# Mutating a minibinder against a Streptomyces Roadblock/LAMTOR2 domain

A site built from β-strands and a neighbouring helix poses a mixed chemical problem. Its backbone groups need hydrogen-bond partners once water is displaced, while its hydrophobic side chains lie close to acidic ones that are costly to bury. The target here is a Roadblock/LAMTOR2 domain-containing protein from Streptomyces, possibly just one domain of it.

Target sequence: MLAQNPGALVICDFLIGQEDVVVHTVATRERQAINPLAPAIQQQAGLDLEALSAYLKQAGEAGAGKPVVTASGNVAAVRLKLEGKGDAFLVVAVGDRPGAQDSARVSALAKALASQVR

Starting minibinder, 66 residues: MPILRMRIVQTGDRLRITATLTDDDGNEATVTIDLDADGSLDEIRRRVFRLPGSTVRRFFFKYLFN

Backbone model:
Amino acid sequence: MLAQNPGALVICDFLIGQEDVVVHTVATRERQAINPLAPAIQQQAGLDLEALSAYLKQAGEAGAGKPVVTASGNVAAVRLKLEGKGDAFLVVAVGDRPGAQDSARVSALAKALASQVR
Amino acid sequence: MPILRMRIVQTGDRLRITATLTDDDGNEATVTIDLDADGSLDEIRRRVFRLPGSTVRRFFFKYLFN
């Protein structure tokens, strides 16, 4: 087997009561599972390149199950604890633009969603 | 990389779930399911946010560890 970082991606788009929630879940055989989600995080949270780089580092360094919310308040990433070798991340975005979202709600939602993917 | 896309849309008292699986070769398969959406918005959200959990776990197991 070649030294690649194979992965799998699940994208769930929920439109309930006119609220759009998008959940990206990615798993890779090796580390850095958050990297494939960088474009989605950037777009959903409205980050410039410098802010994106800092956010990815912060989220990648946080412990599993501990959401990291973007400064925009509407996006949270959380590393998942999966059995076996590899890495996994879940990213939830609420709404279609950055704004005055309740970051505590977004963090809690990310944590709840992560608990369903073990 | 294999990708499973799910779209869950509530319209009135109905839920429409559309799932599209794209494999490594670019082959796509799509399934659409319609369900009743009873209850308050909070009840519906709690129910739908739990639907993909085991599916996500099975998908990762199938494509990542087999």

The binder's first strand pairs with target Leu9 through Leu15, and its helix lies across the adjoining surface. Every structure and binding outcome described here is computed, not measured. In each round, a script mutates the best design so far, and the variant is compared with that design.

## Round 1: L4F/M6Q/F60L

The L4F/M6Q/F60L variant's affinity is estimated to be far lower than that of the starting design. The strand keeps its backbone hydrogen bonds, but polar Gln6 loses methionine's packing against target Cys12. On the binder helix, the smaller Leu60 gains target Val10 while losing Val26 and Leu82. Poorer hydrophobic coverage at either place could explain the drop.

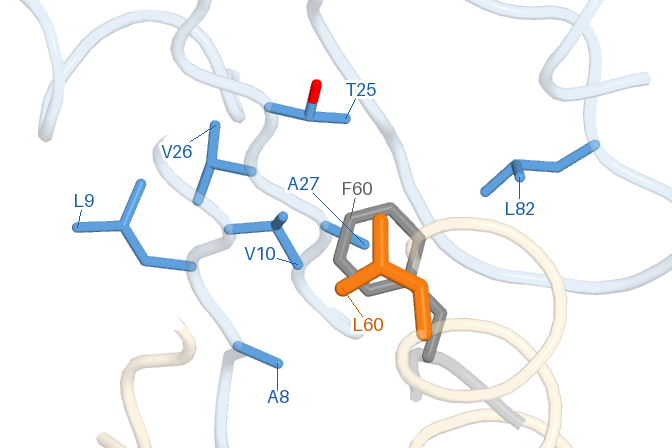
F60L near target Ala8, Val10, Thr25, Val26, Ala27 and Leu82, with the old side chain gray, the new one orange and target residues blue. Each close-up shows one of several predicted models, with close polar atoms joined by dashes; the discussion ignores those that don't recur across predictions.

## Round 2: R45Q/G53L

If we introduce R45Q/G53L, the prediction is looser binding. On the binder helix, Arg45 forms a salt bridge with target Glu19 and a hydrogen bond to the backbone of target Ile16, whereas the shorter, neutral glutamine makes no lasting contact. Binder Leu53 newly reaches target Leu113, Gln116 and Val117, apparently without making up the difference.

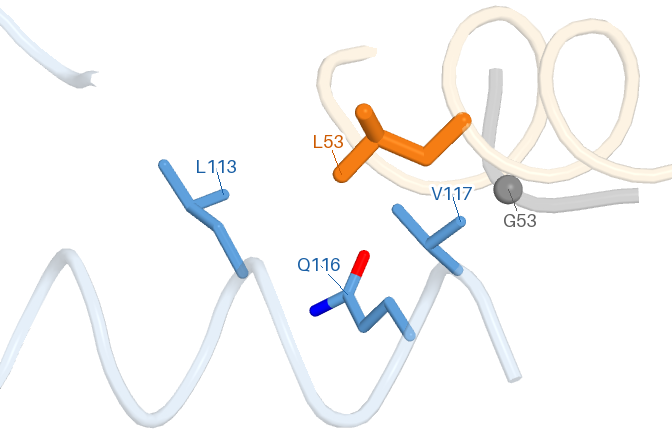
G53L beside target Leu113, Gln116 and Val117.

## Round 3: R7H/I8M

As a result of R7H/I8M, predicted affinity decreases. On the binder strand, His7 replaces arginine's salt bridge to target Asp13 with a hydrogen bond, while Met8 keeps isoleucine's backbone pairing and contact with target Phe14. Histidine is mostly neutral, so weaker charge attraction is a plausible cause, though methionine's flexibility may also cost something.

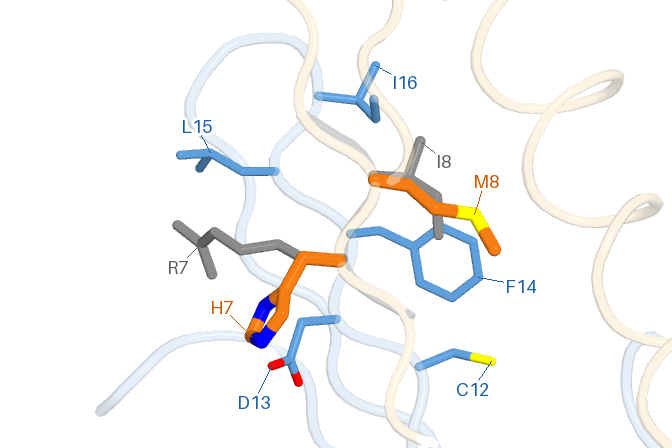
R7H and I8M along target Cys12 through Ile16.

## Round 4: I8V/F49Y/L64F

I8V/F49Y/L64F leaves the design a stronger predicted binder, and all three mutations carry forward. Near the end of the binder helix, Phe64 gives up leucine's contact with target Ala8 but adds packing against Thr28 and Arg29. Binder Val8 keeps the existing strand contacts. Binder Tyr49 stays against target Phe14, Val21 and Leu109, losing Leu113 and a hydrogen bond to Gln116. The broad ring at position 64 may help, but its effect is not isolated.

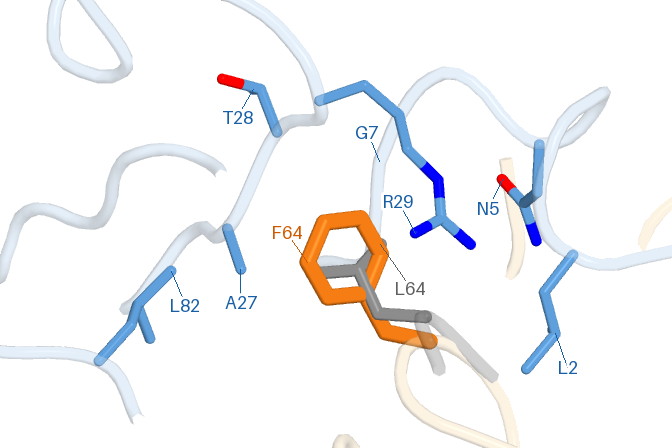
L64F among target Gly7, Ala27, Thr28 and Arg29.

## Round 5: L4R/L41M/L51G

The L4R/L41M/L51G variant's affinity is estimated to be far below that of the best design so far. It cannot be placed reliably on the target, so its contacts are unknown. Beforehand, binder Leu4 pairs with target Leu9 and Ile11, while the helix residues Leu41 and Leu51 touch target Gly17 and graze Phe14, respectively. A charge in the strand or a glycine in the helix could disturb the fold.

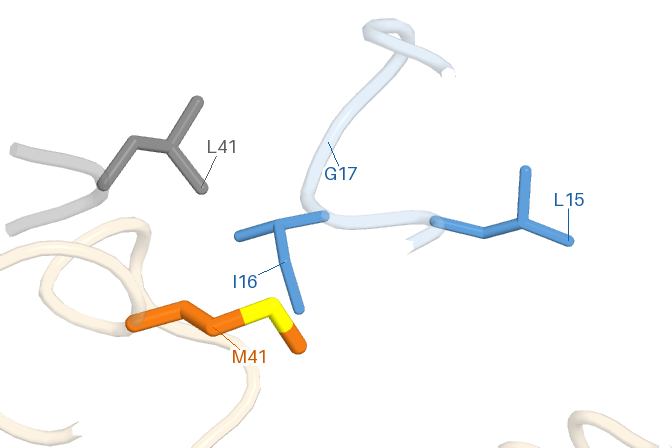
L41M near target Leu15, Ile16 and Gly17, with the variant laid onto the earlier design's pose.

## Round 6: D24A/K62R

If we introduce D24A/K62R, we see tighter modelled binding, and both mutations are kept. Binder loop position 24 only brushes target Asn5 before and after, and helix position 62 has no persistent target contact with either side chain. The contacts do not explain the gain.

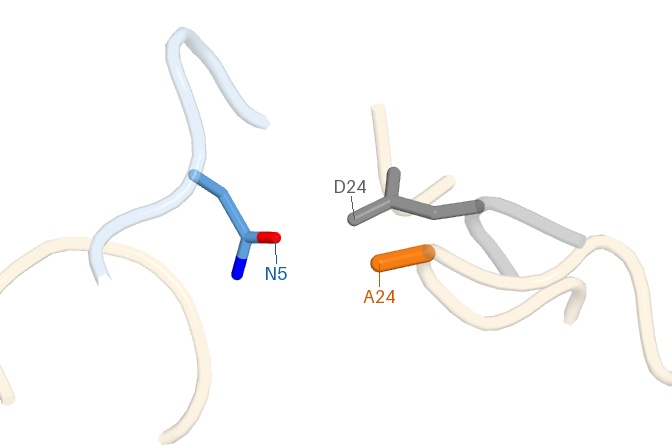
D24A near target Asn5.

## Round 7: M1S/Q10R/R57M

As a result of M1S/Q10R/R57M, predicted affinity falls sharply, and no dependable binding arrangement emerges. In the best design so far, binder Met1 covers target Gly7 through Leu9, binder Gln10 hydrogen-bonds to the backbone of target Gly17, and binder Arg57 does likewise with target Gln116. Both ends of the paired segment and the helix change together, so the cause is unresolved.

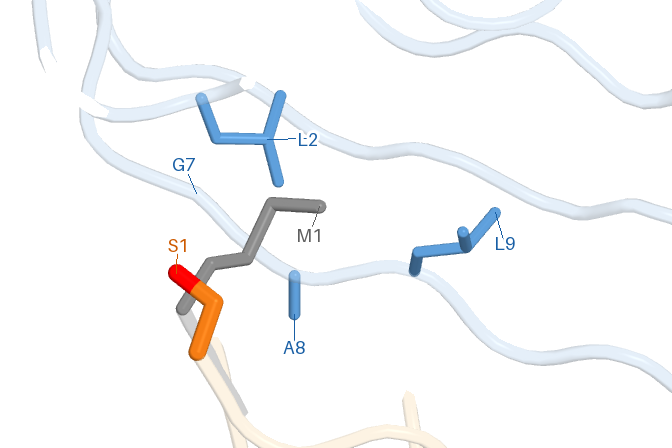
M1S beside target Leu2, Gly7, Ala8 and Leu9.

## Round 8: M6Y/Q10N

M6Y/Q10N leaves the design a much weaker predicted binder, with no trustworthy placement on the target. Before mutation, the binder's strand residues Met6 and Gln10 rest against target Cys12 and Ile16, respectively. A rigid tyrosine may fit less well than methionine, and asparagine may be too short to preserve the hydrogen bond to target Gly17.

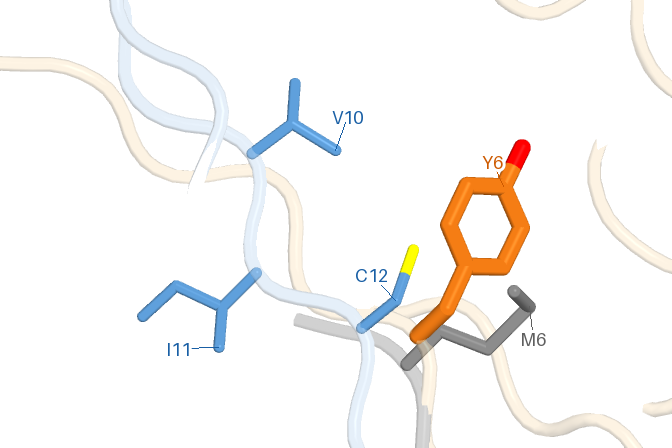
M6Y beside target Val10, Ile11 and Cys12.

## Round 9: V8I/Y49Q/F64L

The V8I/Y49Q/F64L variant's affinity is estimated to be far lower than that of the best design so far. Binder Gln49 only skims the hydrophobic patch where tyrosine meets target Phe14, Val21 and Leu109. Binder Leu64 loses packing against target Thr28 and Arg29, while Ile8 keeps valine's contacts. Removing the two aromatic rings is a likely cause.

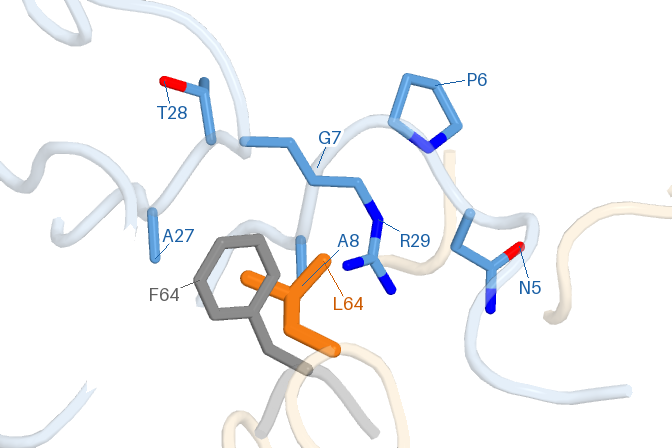
F64L among target Gly7, Ala27, Thr28 and Arg29.

## Round 10: M6Y/R57M

If we introduce M6Y/R57M, much looser binding is predicted. Binder Tyr6 retains the strand pairing and the contact with target Cys12. On the helix, Met57 turns to target Cys12 and Phe14, abandoning arginine's packing against target Val117 and its hydrogen bond to the Gln116 backbone. Methionine's side chain cannot donate that bond, which may matter, although Tyr6 also appears in round 8 and remains suspect.

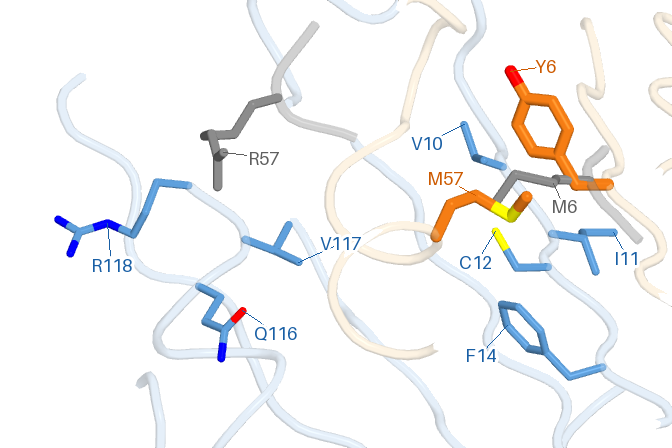
M6Y and R57M with target Cys12, Phe14, Gln116 and Val117.

## Round 11: I44W/F64M

As a result of I44W/F64M, computed affinity decreases greatly. On the binder helix, Trp44 loses isoleucine's contact with target Ile16, perhaps because the bulky ring cannot fit the same space. Binder Met64 keeps phenylalanine's partners and adds target Ala8, though a flexible chain may cover them less effectively.

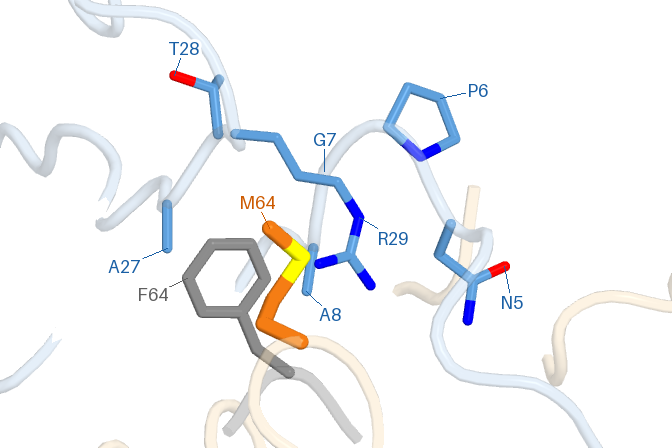
F64M among target Gly7, Ala8, Ala27, Thr28 and Arg29.

## Round 12: V8I/S54A

V8I/S54A leaves the design a weaker predicted binder. Like valine, binder Ile8 pairs with target Asp13 and Leu15 and touches Phe14. Binder helix position 54 makes no lasting target contact as either serine or alanine. Some packing is even gained elsewhere, so the contacts leave this loss unexplained.

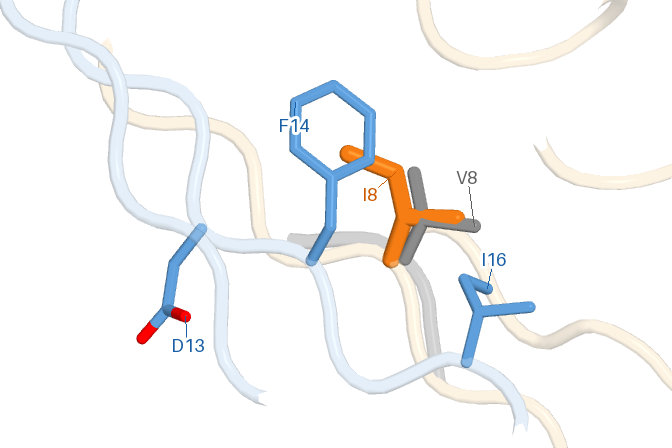
V8I beside target Asp13, Phe14 and Ile16.

## Round 13: M1Y/R45N

The M1Y/R45N variant's affinity is estimated to be far below that of the best design so far, and its position on the target is uncertain. Neutral Asn45 cannot reproduce the binder helix's salt bridge to target Glu19. At the binder's N-terminus, tyrosine may also fit target Gly7 through Leu9 less well than the pliable methionine.

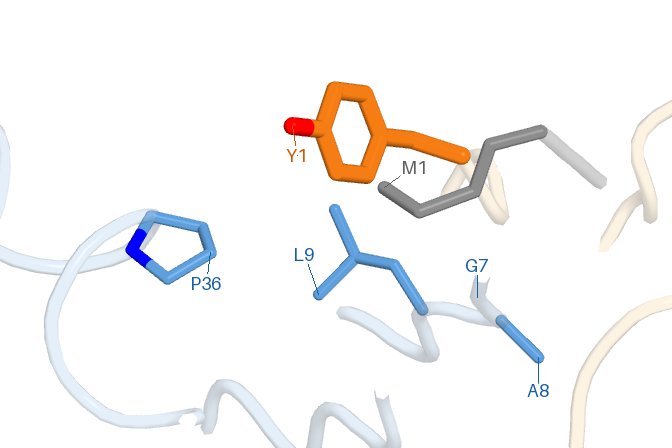
M1Y near target Gly7, Ala8, Leu9 and Pro36, with the variant laid onto the earlier design's pose.

## Round 14: P2L/R57K

If we introduce P2L/R57K, we see much looser modelled binding. Just ahead of the binder strand, Leu2 keeps its backbone bond to target Leu9 but loses proline's contact with target Asn5. Binder Lys57 no longer holds target Gln116 or Val117. Positive charge alone therefore seems insufficient for those contacts, which may need arginine's longer reach and branched tip.

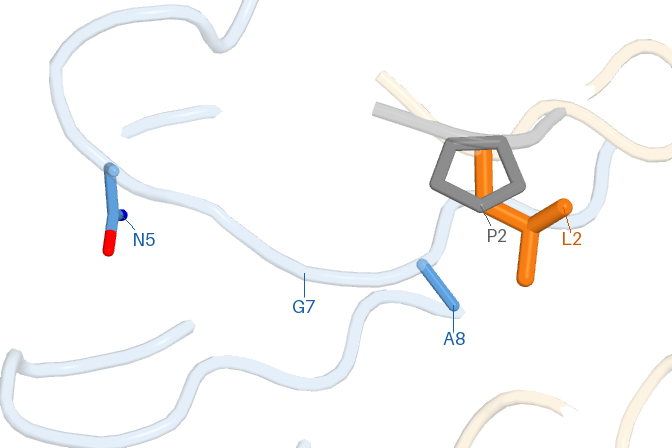
P2L beside target Asn5, Gly7 and Ala8.

## Round 15: M1G/R45L

As a result of M1G/R45L, predicted affinity drops steeply, and the binder shifts on the target. With no side chain, binder Gly1 loses methionine's packing against target Gly7 through Leu9. Binder Leu45 finds target Phe14, Val21 and Leu109 but forfeits the bonds to Glu19 and the Ile16 backbone. The new hydrophobic contacts apparently do not repay these losses.

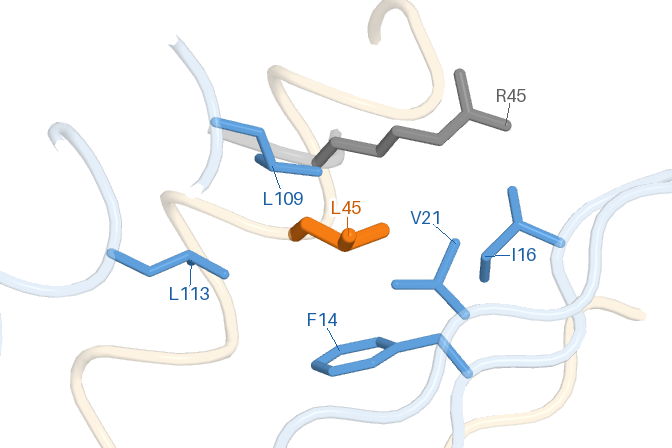
R45L with target Phe14, Ile16, Val21 and Leu109, the old binder laid onto the new pose.

## Round 16: I44K/R45L/Y63L

I44K/R45L/Y63L leaves the design a far weaker predicted binder. Binder Leu45 again trades arginine's polar bonds for hydrophobic packing. Binder Lys44 still touches target Ile16 but brings a charge near that nonpolar side chain, and binder Leu63 loses the backbone hydrogen bond to target Asn5. Any of these helix mutations could contribute.

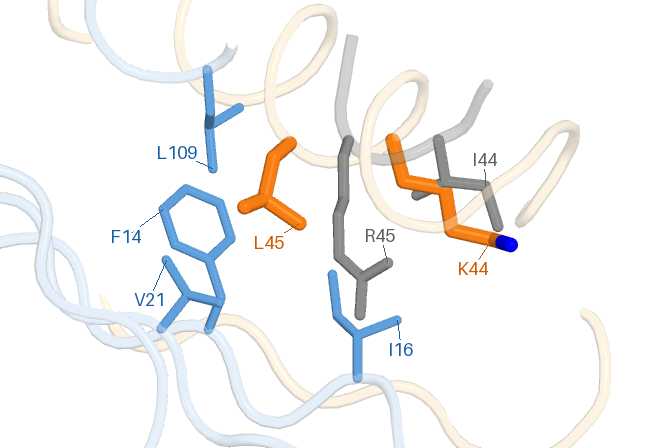
R45L and I44K with target Phe14, Ile16, Val21 and Leu109, the old binder laid onto the new pose.

## Round 17: P2H/F59Y

The P2H/F59Y variant's affinity is estimated to be much lower than that of the best design so far. Binder His2 gains a backbone bond to target Gly7 but loses packing against Asn5. On the binder helix, Tyr59 loses target Val10, and its neighbour Phe60 loses target Ala8 and Thr25. The added hydroxyl may unsettle this largely nonpolar cluster, and removing proline may loosen the binder's N-terminus.

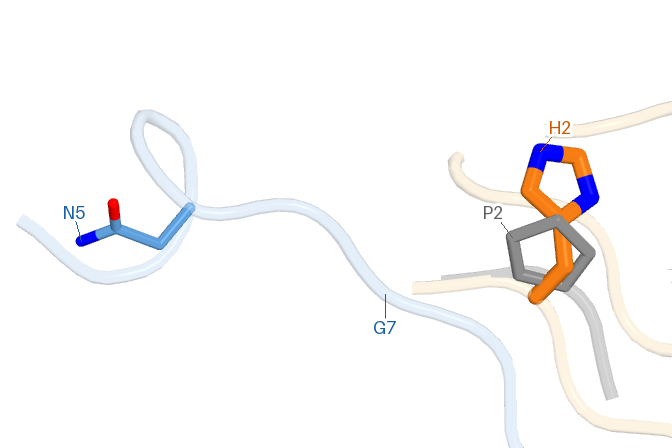
P2H beside target Asn5 and Gly7.

## Round 18: P52G/F61H

If we introduce P52G/F61H, tighter binding is predicted, and both mutations are kept. Binder Gly52 only grazes target Cys12 and Phe14, where proline rests directly against them, and binder position 61 has no steady target partner before or after. Elsewhere, binder Leu4 gains target Val10, binder Met6 gains target Phe14, and binder Tyr49 exchanges target Val21 for Leu113. Removing a proline from the helix may let its surroundings settle, but the two mutations are not tested separately.

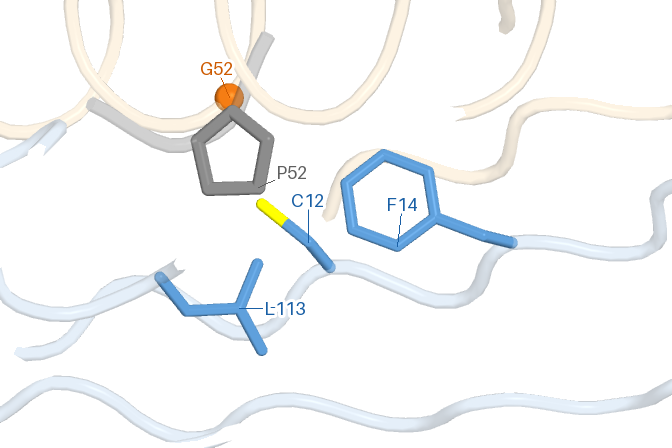
P52G beside target Cys12, Phe14 and Leu113.

## The resulting design

The best design overall comes from round 18 and carries I8V/D24A/F49Y/P52G/F61H/K62R/L64F. It is predicted to bind far more strongly than the starting design, with a confidently modelled interface.

Final sequence: MPILRMRVVQTGDRLRITATLTDADGNEATVTIDLDADGSLDEIRRRVYRLGGSTVRRFFHRYFFN

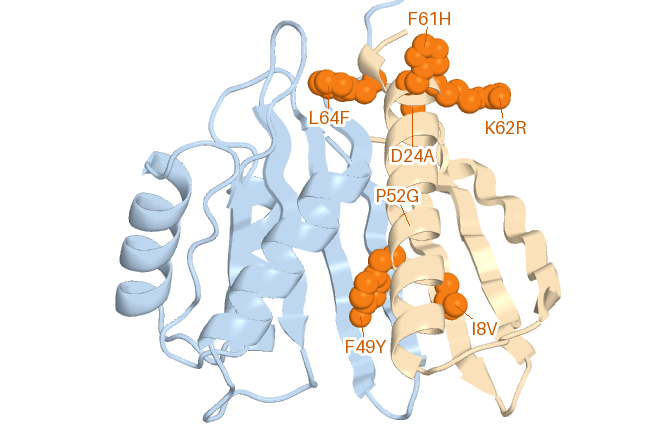
The whole final complex, with the target pale blue, the binder pale orange and side chains that differ from the start shown as orange spheres.

## What this target wants from a binder

The predictions favor an extended segment whose positions 2, 4, 6, 8 and 10 pair through their backbones with target Leu9 through Leu15. The preferred binder side chains are Met1 and Pro2 at its start, followed by nonpolar Leu4, Met6 and Val8 over target Val10, Cys12 and Phe14. Binder Arg7 meets target Asp13, and binder Gln10 reaches the backbone of target Gly17.

On the helix, they favor two arginines: position 45 for target Glu19 and the Ile16 backbone, and position 57 for the backbone of target Gln116. Binder Ile44 suits target Ile16. Aromatic rings are favored at position 49 against target Phe14 and Leu109, at 59 and 60 around target Ala8, and at 64 against target Ala27 through Arg29.

The predictions disfavor variants that replace the interface arginines, remove those rings, or put charge or extra bulk at binder positions 4 and 44. Added hydrophobic contact does not rescue variants that lose the bonds of Arg45 or Arg57. Because every round combines mutations, each single-position preference remains an inference.